# A minibinder for a Nocardia type VII secretion-associated protein

The target was a type VII secretion system-associated protein from Nocardia, or possibly one domain of it. Its site spanned an N-terminal segment, several strands and loops, and a neighbouring helical surface.

Target sequence: MDQPIPKTVIQQGDWFVLPAPSWNPDGPSATPPPEATVGGWMVEVDGTIGPFEPNPGYLPADDSTPSDPIDAMLRLIAAGEKLGDELVAMICHSVVEIGCGDDDLPLIGAAPDGAPCVVVATAAVQKRTVDVDRWMLMVGSDLPRIVPRGVDIMLNPSGVAPFRLLINTMRGDPATS

Starting binder, 63 residues: NILFVFFFLKKGDEKDKKNEVIIYIASDSDDEEEIEEAEKDLEPIIEELKKKGYKYKIKKIKL

The two are predicted to dock like this:
Amino acid sequence: MDQPIPKTVIQQGDWFVLPAPSWNPDGPSATPPPEATVGGWMVEVDGTIGPFEPNPGYLPADDSTPSDPIDAMLRLIAAGEKLGDELVAMICHSVVEIGCGDDDLPLIGAAPDGAPCVVVATAAVQKRTVDVDRWMLMVGSDLPRIVPRGVDIMLNPSGVAPFRLLINTMRGDPATS
Amino acid sequence: NILFVFFFLKKGDEKDKKNEVIIYIASDSDDEEEIEEAEKDLEPIIEELKKKGYKYKIKKIKL
């Protein structure tokens, strides 16, 4: 039967590249074009796999298509999966963007219940329609260094699966889910 | 349908120096053949991870 082998992760030089789920390779050596490249992990000479780096040029095909691995996990959590520890670990091993004010410090807004939150976007498309003009790239493991105590993280507030993450979850309590 | 395959990397520590990769296969399908095909596609990547000294696990998540 004429059944293509699905491509889930492709090694391109020093990168493990994540293609879009909708991309159909036209041969076993095909590589995704930039618009079908979700992002990747750089593999260093010593074998260390770096954080996931989203491709700012990637646009998901529609709302049912995750923008990045964190968004995919948020959708699973919204559907009832218990992946809290995995979410924290994935954020810590990913490049994300935090919303900032004019002073280059995190912009603190309010969640719907009035609690103070900063905004974190996990991919470029997640920044659209968010009322933040300045964003700072960082590896997610650095978020506790700059998010004030008592301020939580609002992940992807304009996305399909927004999620409020308590900052203390990232400060070394692995039993919290 | 396979919605997403993604890596979660756990760095080794002083007690267990091997790094670990947890590979998630997230799908809304009950079709075991689609999931087996995704696992087969990952085999070259898994072999490369083993060469670099990683342990690995595969976790399958159904929506």

All structures and outcomes here came from computation, with no affinity measured. Each design was compared with the parent sequence, meaning the best so far. Substituted residues always belong to the binder, and their contact partners to the target.

## The binder's sheet and helix

The starting binder had no reliable pose, so its residues had no assignable contacts. The first design put threonine in place of Val21, in the second strand, and glutamate in place of helical Leu49. Predicted affinity fell. The pose remained uncertain, leaving no structural explanation.

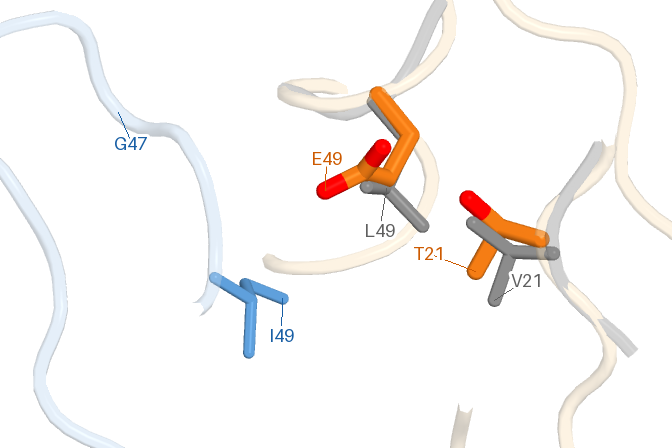
Thr21 and Glu49 with target Gly47 and Ile49; in close-ups, old side chains are gray, new ones orange and target residues blue. These views use one predicted model apiece and draw its polar contacts as dashes; some don't hold up in repeat predictions, and the text doesn't count them.

Isoleucine in place of Ala38 and lysine in place of Ile45 altered only the helix. This design was predicted to bind worse, again without a dependable pose.

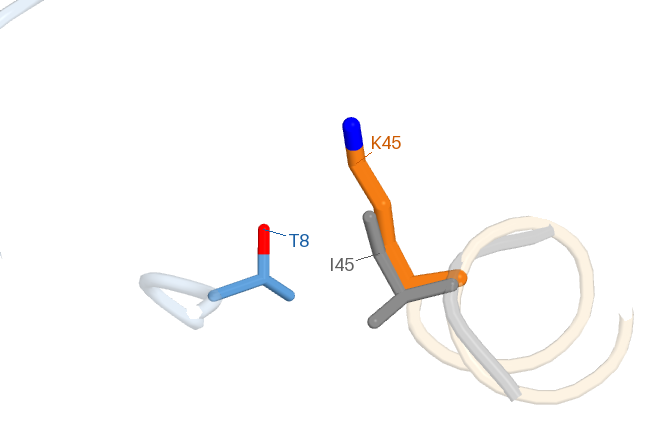
Lysine in place of Ile45, with target Thr8.

Next came leucine in place of Ile2 and alanine in place of Lys11, both in loops, with phenylalanine for Leu42 and valine for Glu48 in the helix. Predicted affinity held level and the placement stayed unresolved, so the parent sequence was kept.

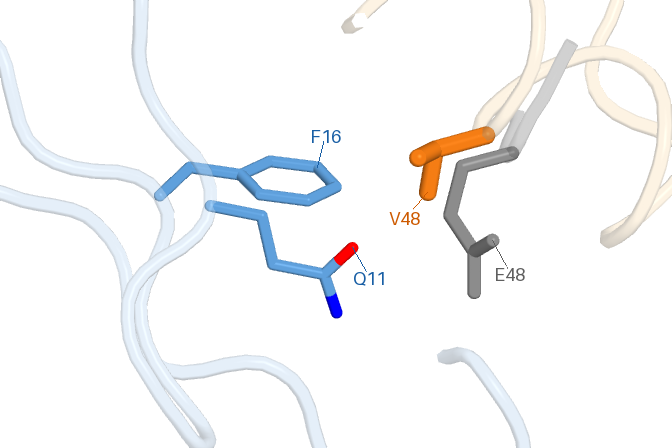
Valine in place of Glu48, with target Gln11 and Phe16.

## The first strand and its neighbours

Glutamate in place of Phe4 and leucine in place of Phe6 changed the first strand, while alanine for Ile61 and leucine for Lys62 changed the third. Predicted affinity dropped, with no credible interface to inspect.

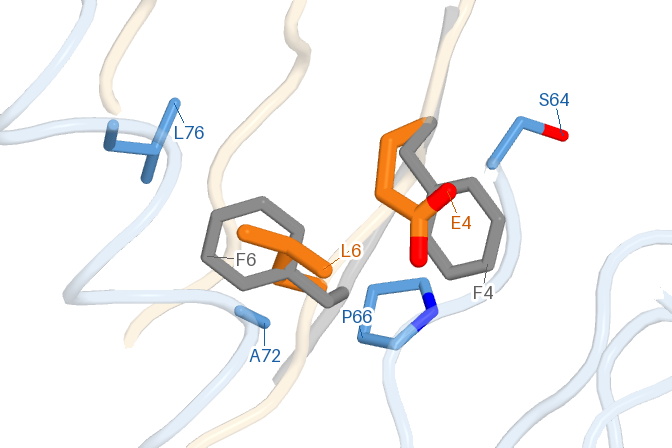
Glu4 and Leu6, with target Ser64, Pro66, Ala72 and Leu76.

Histidine in place of Phe4, paired with glutamate in place of Ile61, made both strands more polar. The prediction was for weaker binding, and the pose stayed undefined.

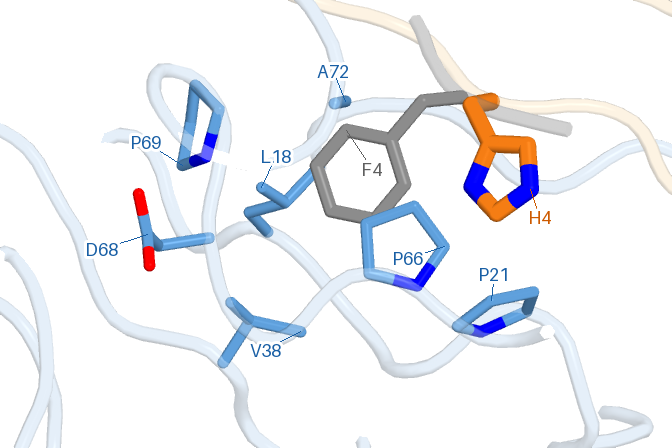
Histidine in place of Phe4, with target Leu18, Pro21, Pro66 and Ala72.

Another design combined glutamine in place of Phe4, tyrosine for Phe6, methionine for Phe8 and glutamate for Leu49. It too was predicted to bind worse and could not be reliably docked.

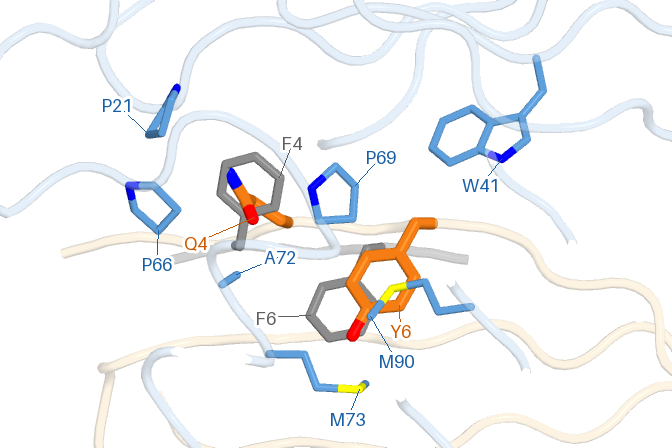
Gln4 and Tyr6, with target Pro21, Pro69, Ala72 and Met90.

Arginine in place of Phe8 came with valine for Leu9, alanine for Val21 and proline for Leu42. Predicted affinity fell. No pose was established, though proline may have disturbed the helix.

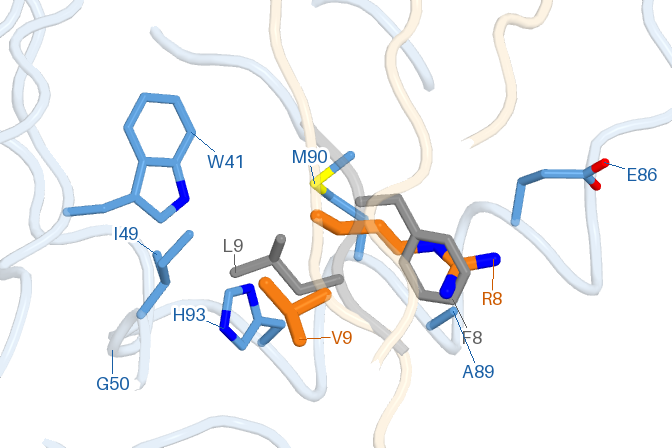
Arg8 and Val9, with target Trp41, Glu86, Met90 and His93.

Tyrosine in place of Phe7, asparagine for Phe8, glycine for Val21 and lysine for Ala38 lowered predicted affinity. Placement was still uncertain; glycine, a poor strand former, might have loosened the sheet.

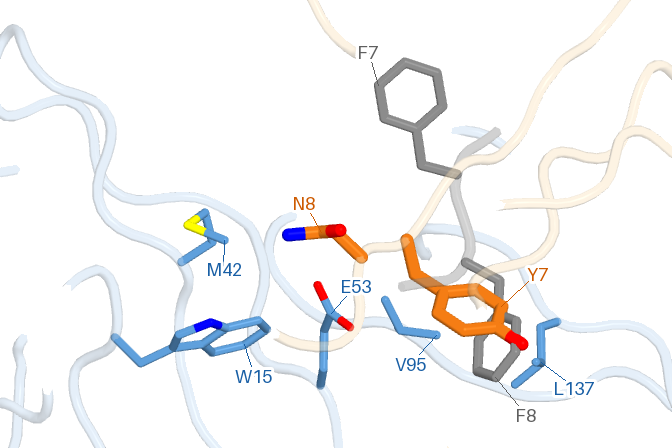
Tyr7 and Asn8, with target Trp15, Met42 and Glu53.

Leucine in place of Phe4 and glutamate in place of Phe6 accompanied phenylalanine for Leu42 and tryptophan for Glu48. Modelled binding weakened, with no trustworthy contacts to say why.

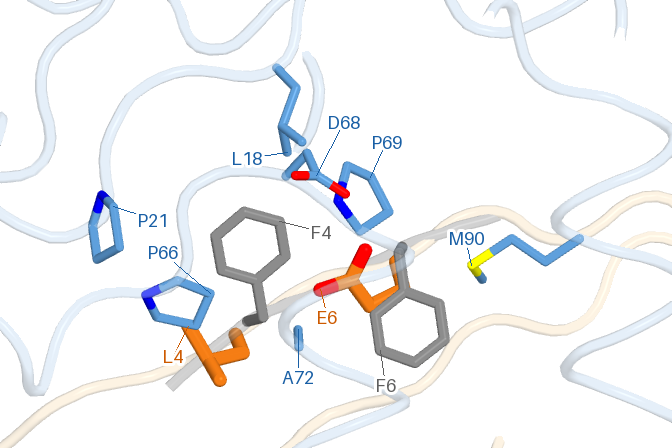
Leu4 and Glu6, with target Leu18, Pro66, Ala72 and Met90.

Leucine in place of Phe7 and isoleucine in place of Leu9 were combined with tyrosine for Glu37 and alanine for Glu48. Predicted affinity rose sharply, and this became the parent sequence. A well-defined pose emerged, with Leu7 against target Trp41 and Ile9 against Ile49 and His93. On the helix, Tyr37 met target Ile5 and Ala48 met Phe16. Removing glutamates that faced hydrophobic partners plausibly helped, as might better-fitting strand residues, but no single substitution could be credited.

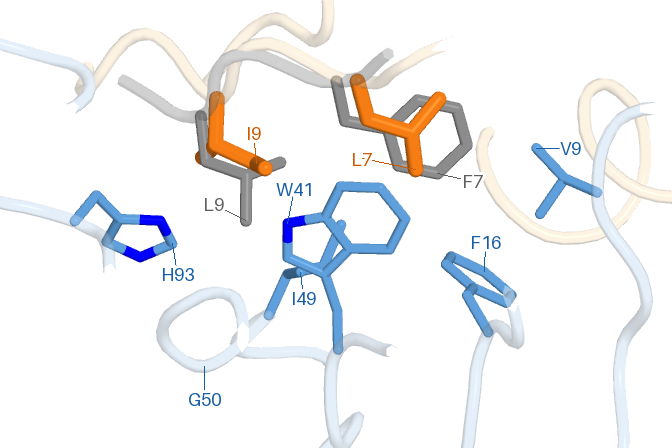
Leu7 and Ile9, with target Trp41, Ile49 and His93.

The following design put leucine in place of Phe8, which had touched target Glu86, Ala89 and Met90, and tyrosine in place of Ile61, which had touched Leu76 and Glu81. It was predicted to bind better and became the parent sequence. Leu8 kept the same partners, while Tyr61 also reached Leu83. Binder Ile2 gained target Pro21, although Tyr54 stopped packing against Gly47 and Leu63 left Leu76. A snugger leucine or broader coverage by tyrosine could explain the gain.

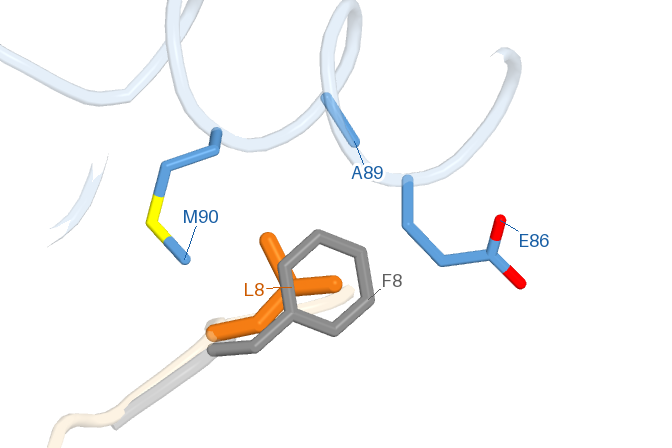
Leucine in place of Phe8, with target Glu86, Ala89 and Met90.

## The Pro66 pocket and the Leu76 patch

Binder Phe4 sat among target Leu18, Pro21, Val38, Pro66, Asp68 and Ala72. Valine in place of Phe4 was tried with leucine for Ile9 (which touched Trp41, Ile49 and His93), phenylalanine for Lys11 (no steady partner) and lysine for Leu42 (against Thr8). Predicted affinity fell steeply. Val4 retained only Pro66, Leu9 lost Trp41 and Lys42 left the target, while Phe11 reached His93. Binder Asp41 also lost its hydrogen bonds to Thr8. An underfilled pocket was a likely contributor among several.

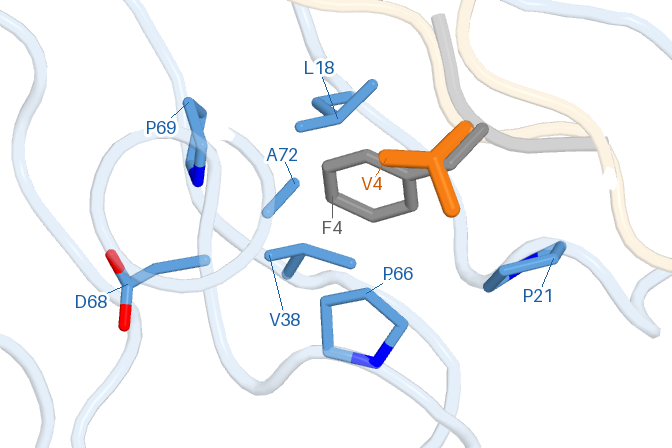
Valine in place of Phe4, with target Leu18, Pro21, Val38, Pro66 and Ala72.

Phenylalanine in place of Tyr37, against target Ile5, was paired with methionine in place of Tyr61, against Leu76, Glu81 and Leu83. Predicted affinity was essentially unchanged, and the parent sequence stayed. Phe37 still met Ile5, suggesting the hydroxyl was dispensable. Met61 lost Leu83 and Ile2 lost Pro21, while binder Leu63 regained Leu76. The Leu83 contact therefore seemed inessential, or its loss was offset.

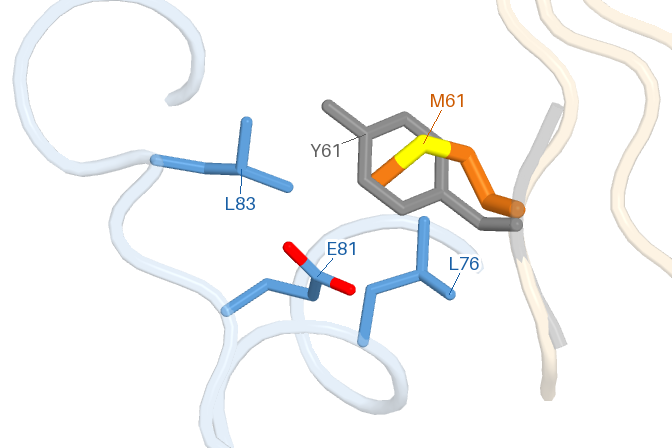
Methionine in place of Tyr61, with target Leu76, Glu81 and Leu83.

Arginine in place of the pocket-bound Phe4 came with leucine in place of the unengaged Lys11. This design was predicted to bind far worse. Arg4 hydrogen-bonded to target Thr65 and the Ser64 backbone and kept Pro21 and Pro66, but lost Leu18, Val38, Asp68 and Ala72. Leu11 touched His93. The new polar bonds probably could not repay the lost ring packing, although position 11 might have shared the blame.

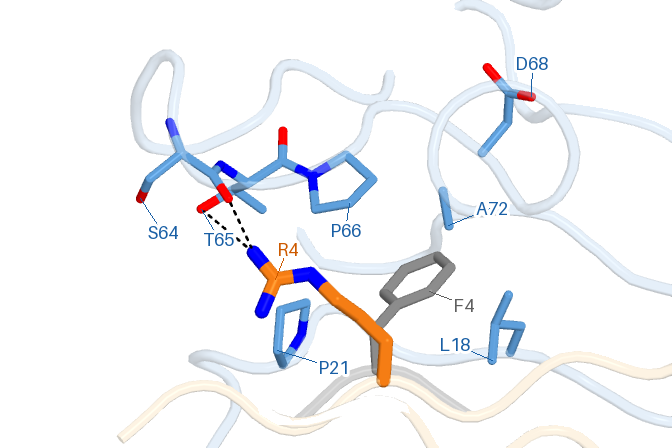
Arginine in place of Phe4, with target Pro21, Ser64, Thr65 and Pro66.

## The target's N-terminal segment

Binder Asp41 formed a salt bridge with target Lys7 and hydrogen-bonded to Thr8, including its backbone. Methionine in place of Asp41 was combined with asparagine in place of Leu8, which lay against Glu86, Ala89 and Met90. Predicted affinity declined. Met41 merely packed against Pro6, and binder Tyr37 shifted from Ile5 to Pro4. Asn8 hydrogen-bonded to the backbones of Glu86 and Met90 but lost Ala89. Either the missing carboxylate or the reduced nonpolar packing could have been responsible.

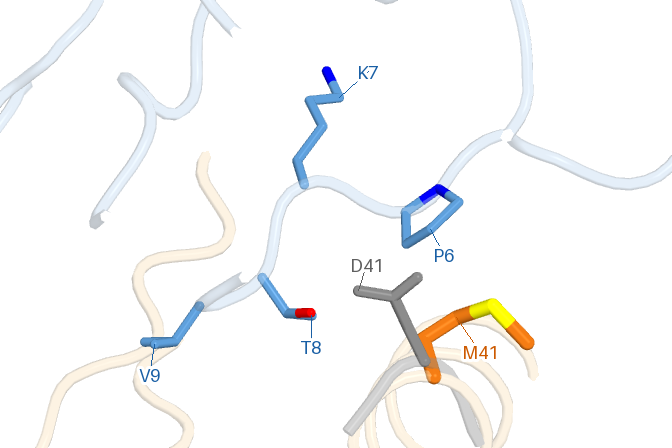
Methionine in place of Asp41, with target Pro6, Lys7 and Thr8.

Tyrosine in place of that same Asp41 accompanied isoleucine in place of Leu7, against target Trp41. Weaker binding was predicted. Ile7 kept Trp41, while Tyr41 packed against Ile5 and Pro6, with a backbone hydrogen bond to Thr8 but no salt bridge. Binder Tyr37 lost Ile5 and Phe4 lost Val38. Added bulk seemed a poor exchange for the aspartate's polar bonds.

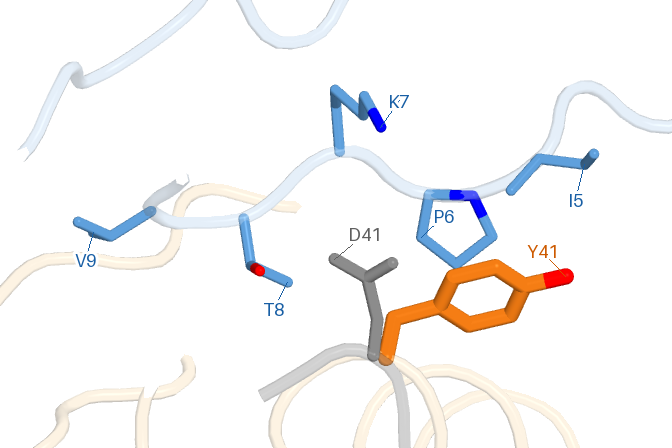
Tyrosine in place of Asp41, with target Ile5, Pro6, Lys7 and Thr8.

Glutamate in place of Asp41 was tested with isoleucine for Leu3 (which grazed target Thr8 and Pro21), leucine for Phe4 in the pocket, and phenylalanine for Ile9 beside Trp41. Predicted affinity fell. Glu41 touched Thr8 without the salt bridge or hydrogen bonds, hinting that length mattered as well as charge. Leu4 held only Pro21 and Pro66, Ile3 met Pro6, and Phe9 kept its partners. Binder Tyr54 also lost its hydrogen bonds, so the cause may have been spread out.

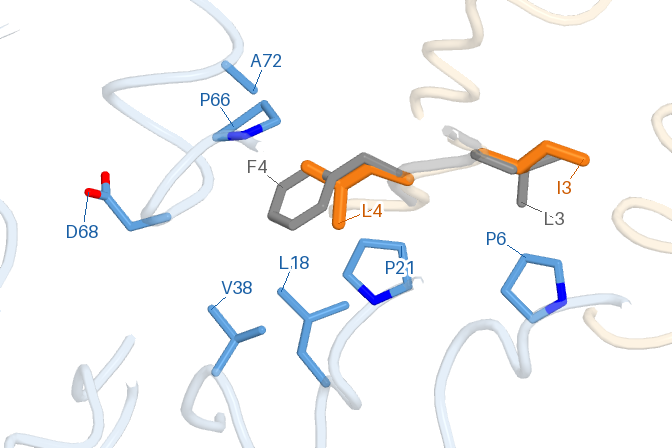
Leu4 and Ile3, with target Pro6, Leu18, Pro21 and Pro66.

Alanine in place of the peripheral Leu3 and glutamine in place of the pocket's Phe4 were joined by glutamate for Leu7, against target Trp41, and valine for Leu42, against Thr8. The design was predicted to bind much worse, and no reliable pose survived. Putting polar groups on two hydrophobic surfaces at once was a plausible cause.

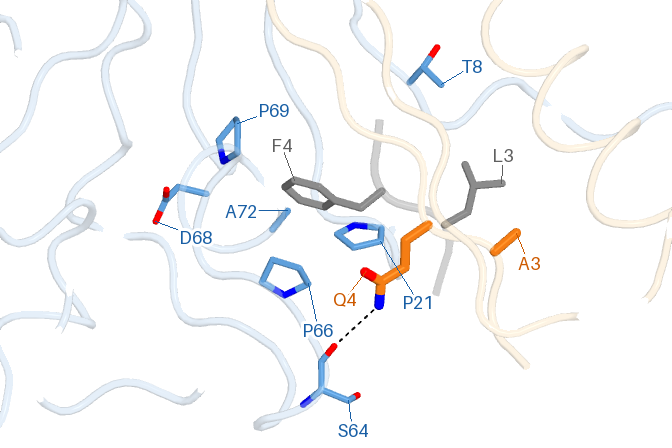
Gln4 and Ala3, with target Thr8, Pro21, Pro66 and Ala72.

## The whole interface

The best design carried Leu7, Leu8, Ile9, Tyr37, Ala48 and Tyr61, and was predicted to bind far better than the starting binder.

Final sequence: NILFVFLLIKKGDEKDKKNEVIIYIASDSDDEEEIEYAEKDLEPIIEALKKKGYKYKIKKYKL

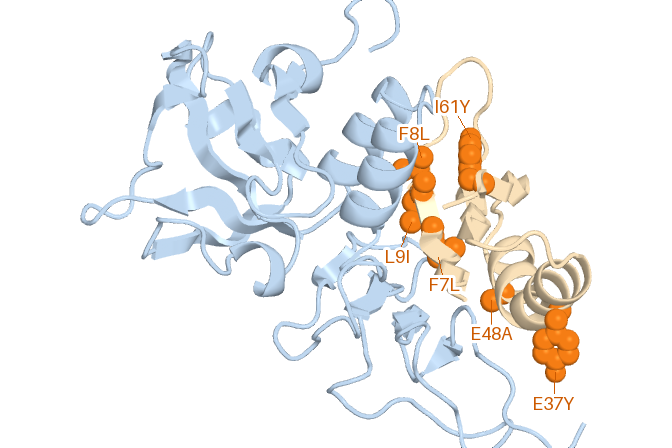
The final complex, with the target pale blue, the binder pale orange and side chains that differ from the start as orange spheres.

The predictions favored a hydrophobic first strand on the binder: Phe4 filling the target's Pro66 pocket, Phe6 against Pro69, Ala72 and Met90, and aliphatic residues at positions 7 to 9 covering Trp41, Met90 and Ile49. On the helix, they favored a short carboxylate at 41 for target Lys7 and Thr8, an aromatic at 37 for Ile5, and nonpolar residues at 45, 48 and 49 around Phe16. Binder Tyr54 added hydrogen bonds to the backbones of target Gly47 and Ile49, and position 61 accepted tyrosine or methionine against Leu76.

Although substitutions were never tested singly, the predictions argued against shrinking Phe4, replacing Asp41, or putting charged or amide side chains on the first strand's hydrophobic contacts.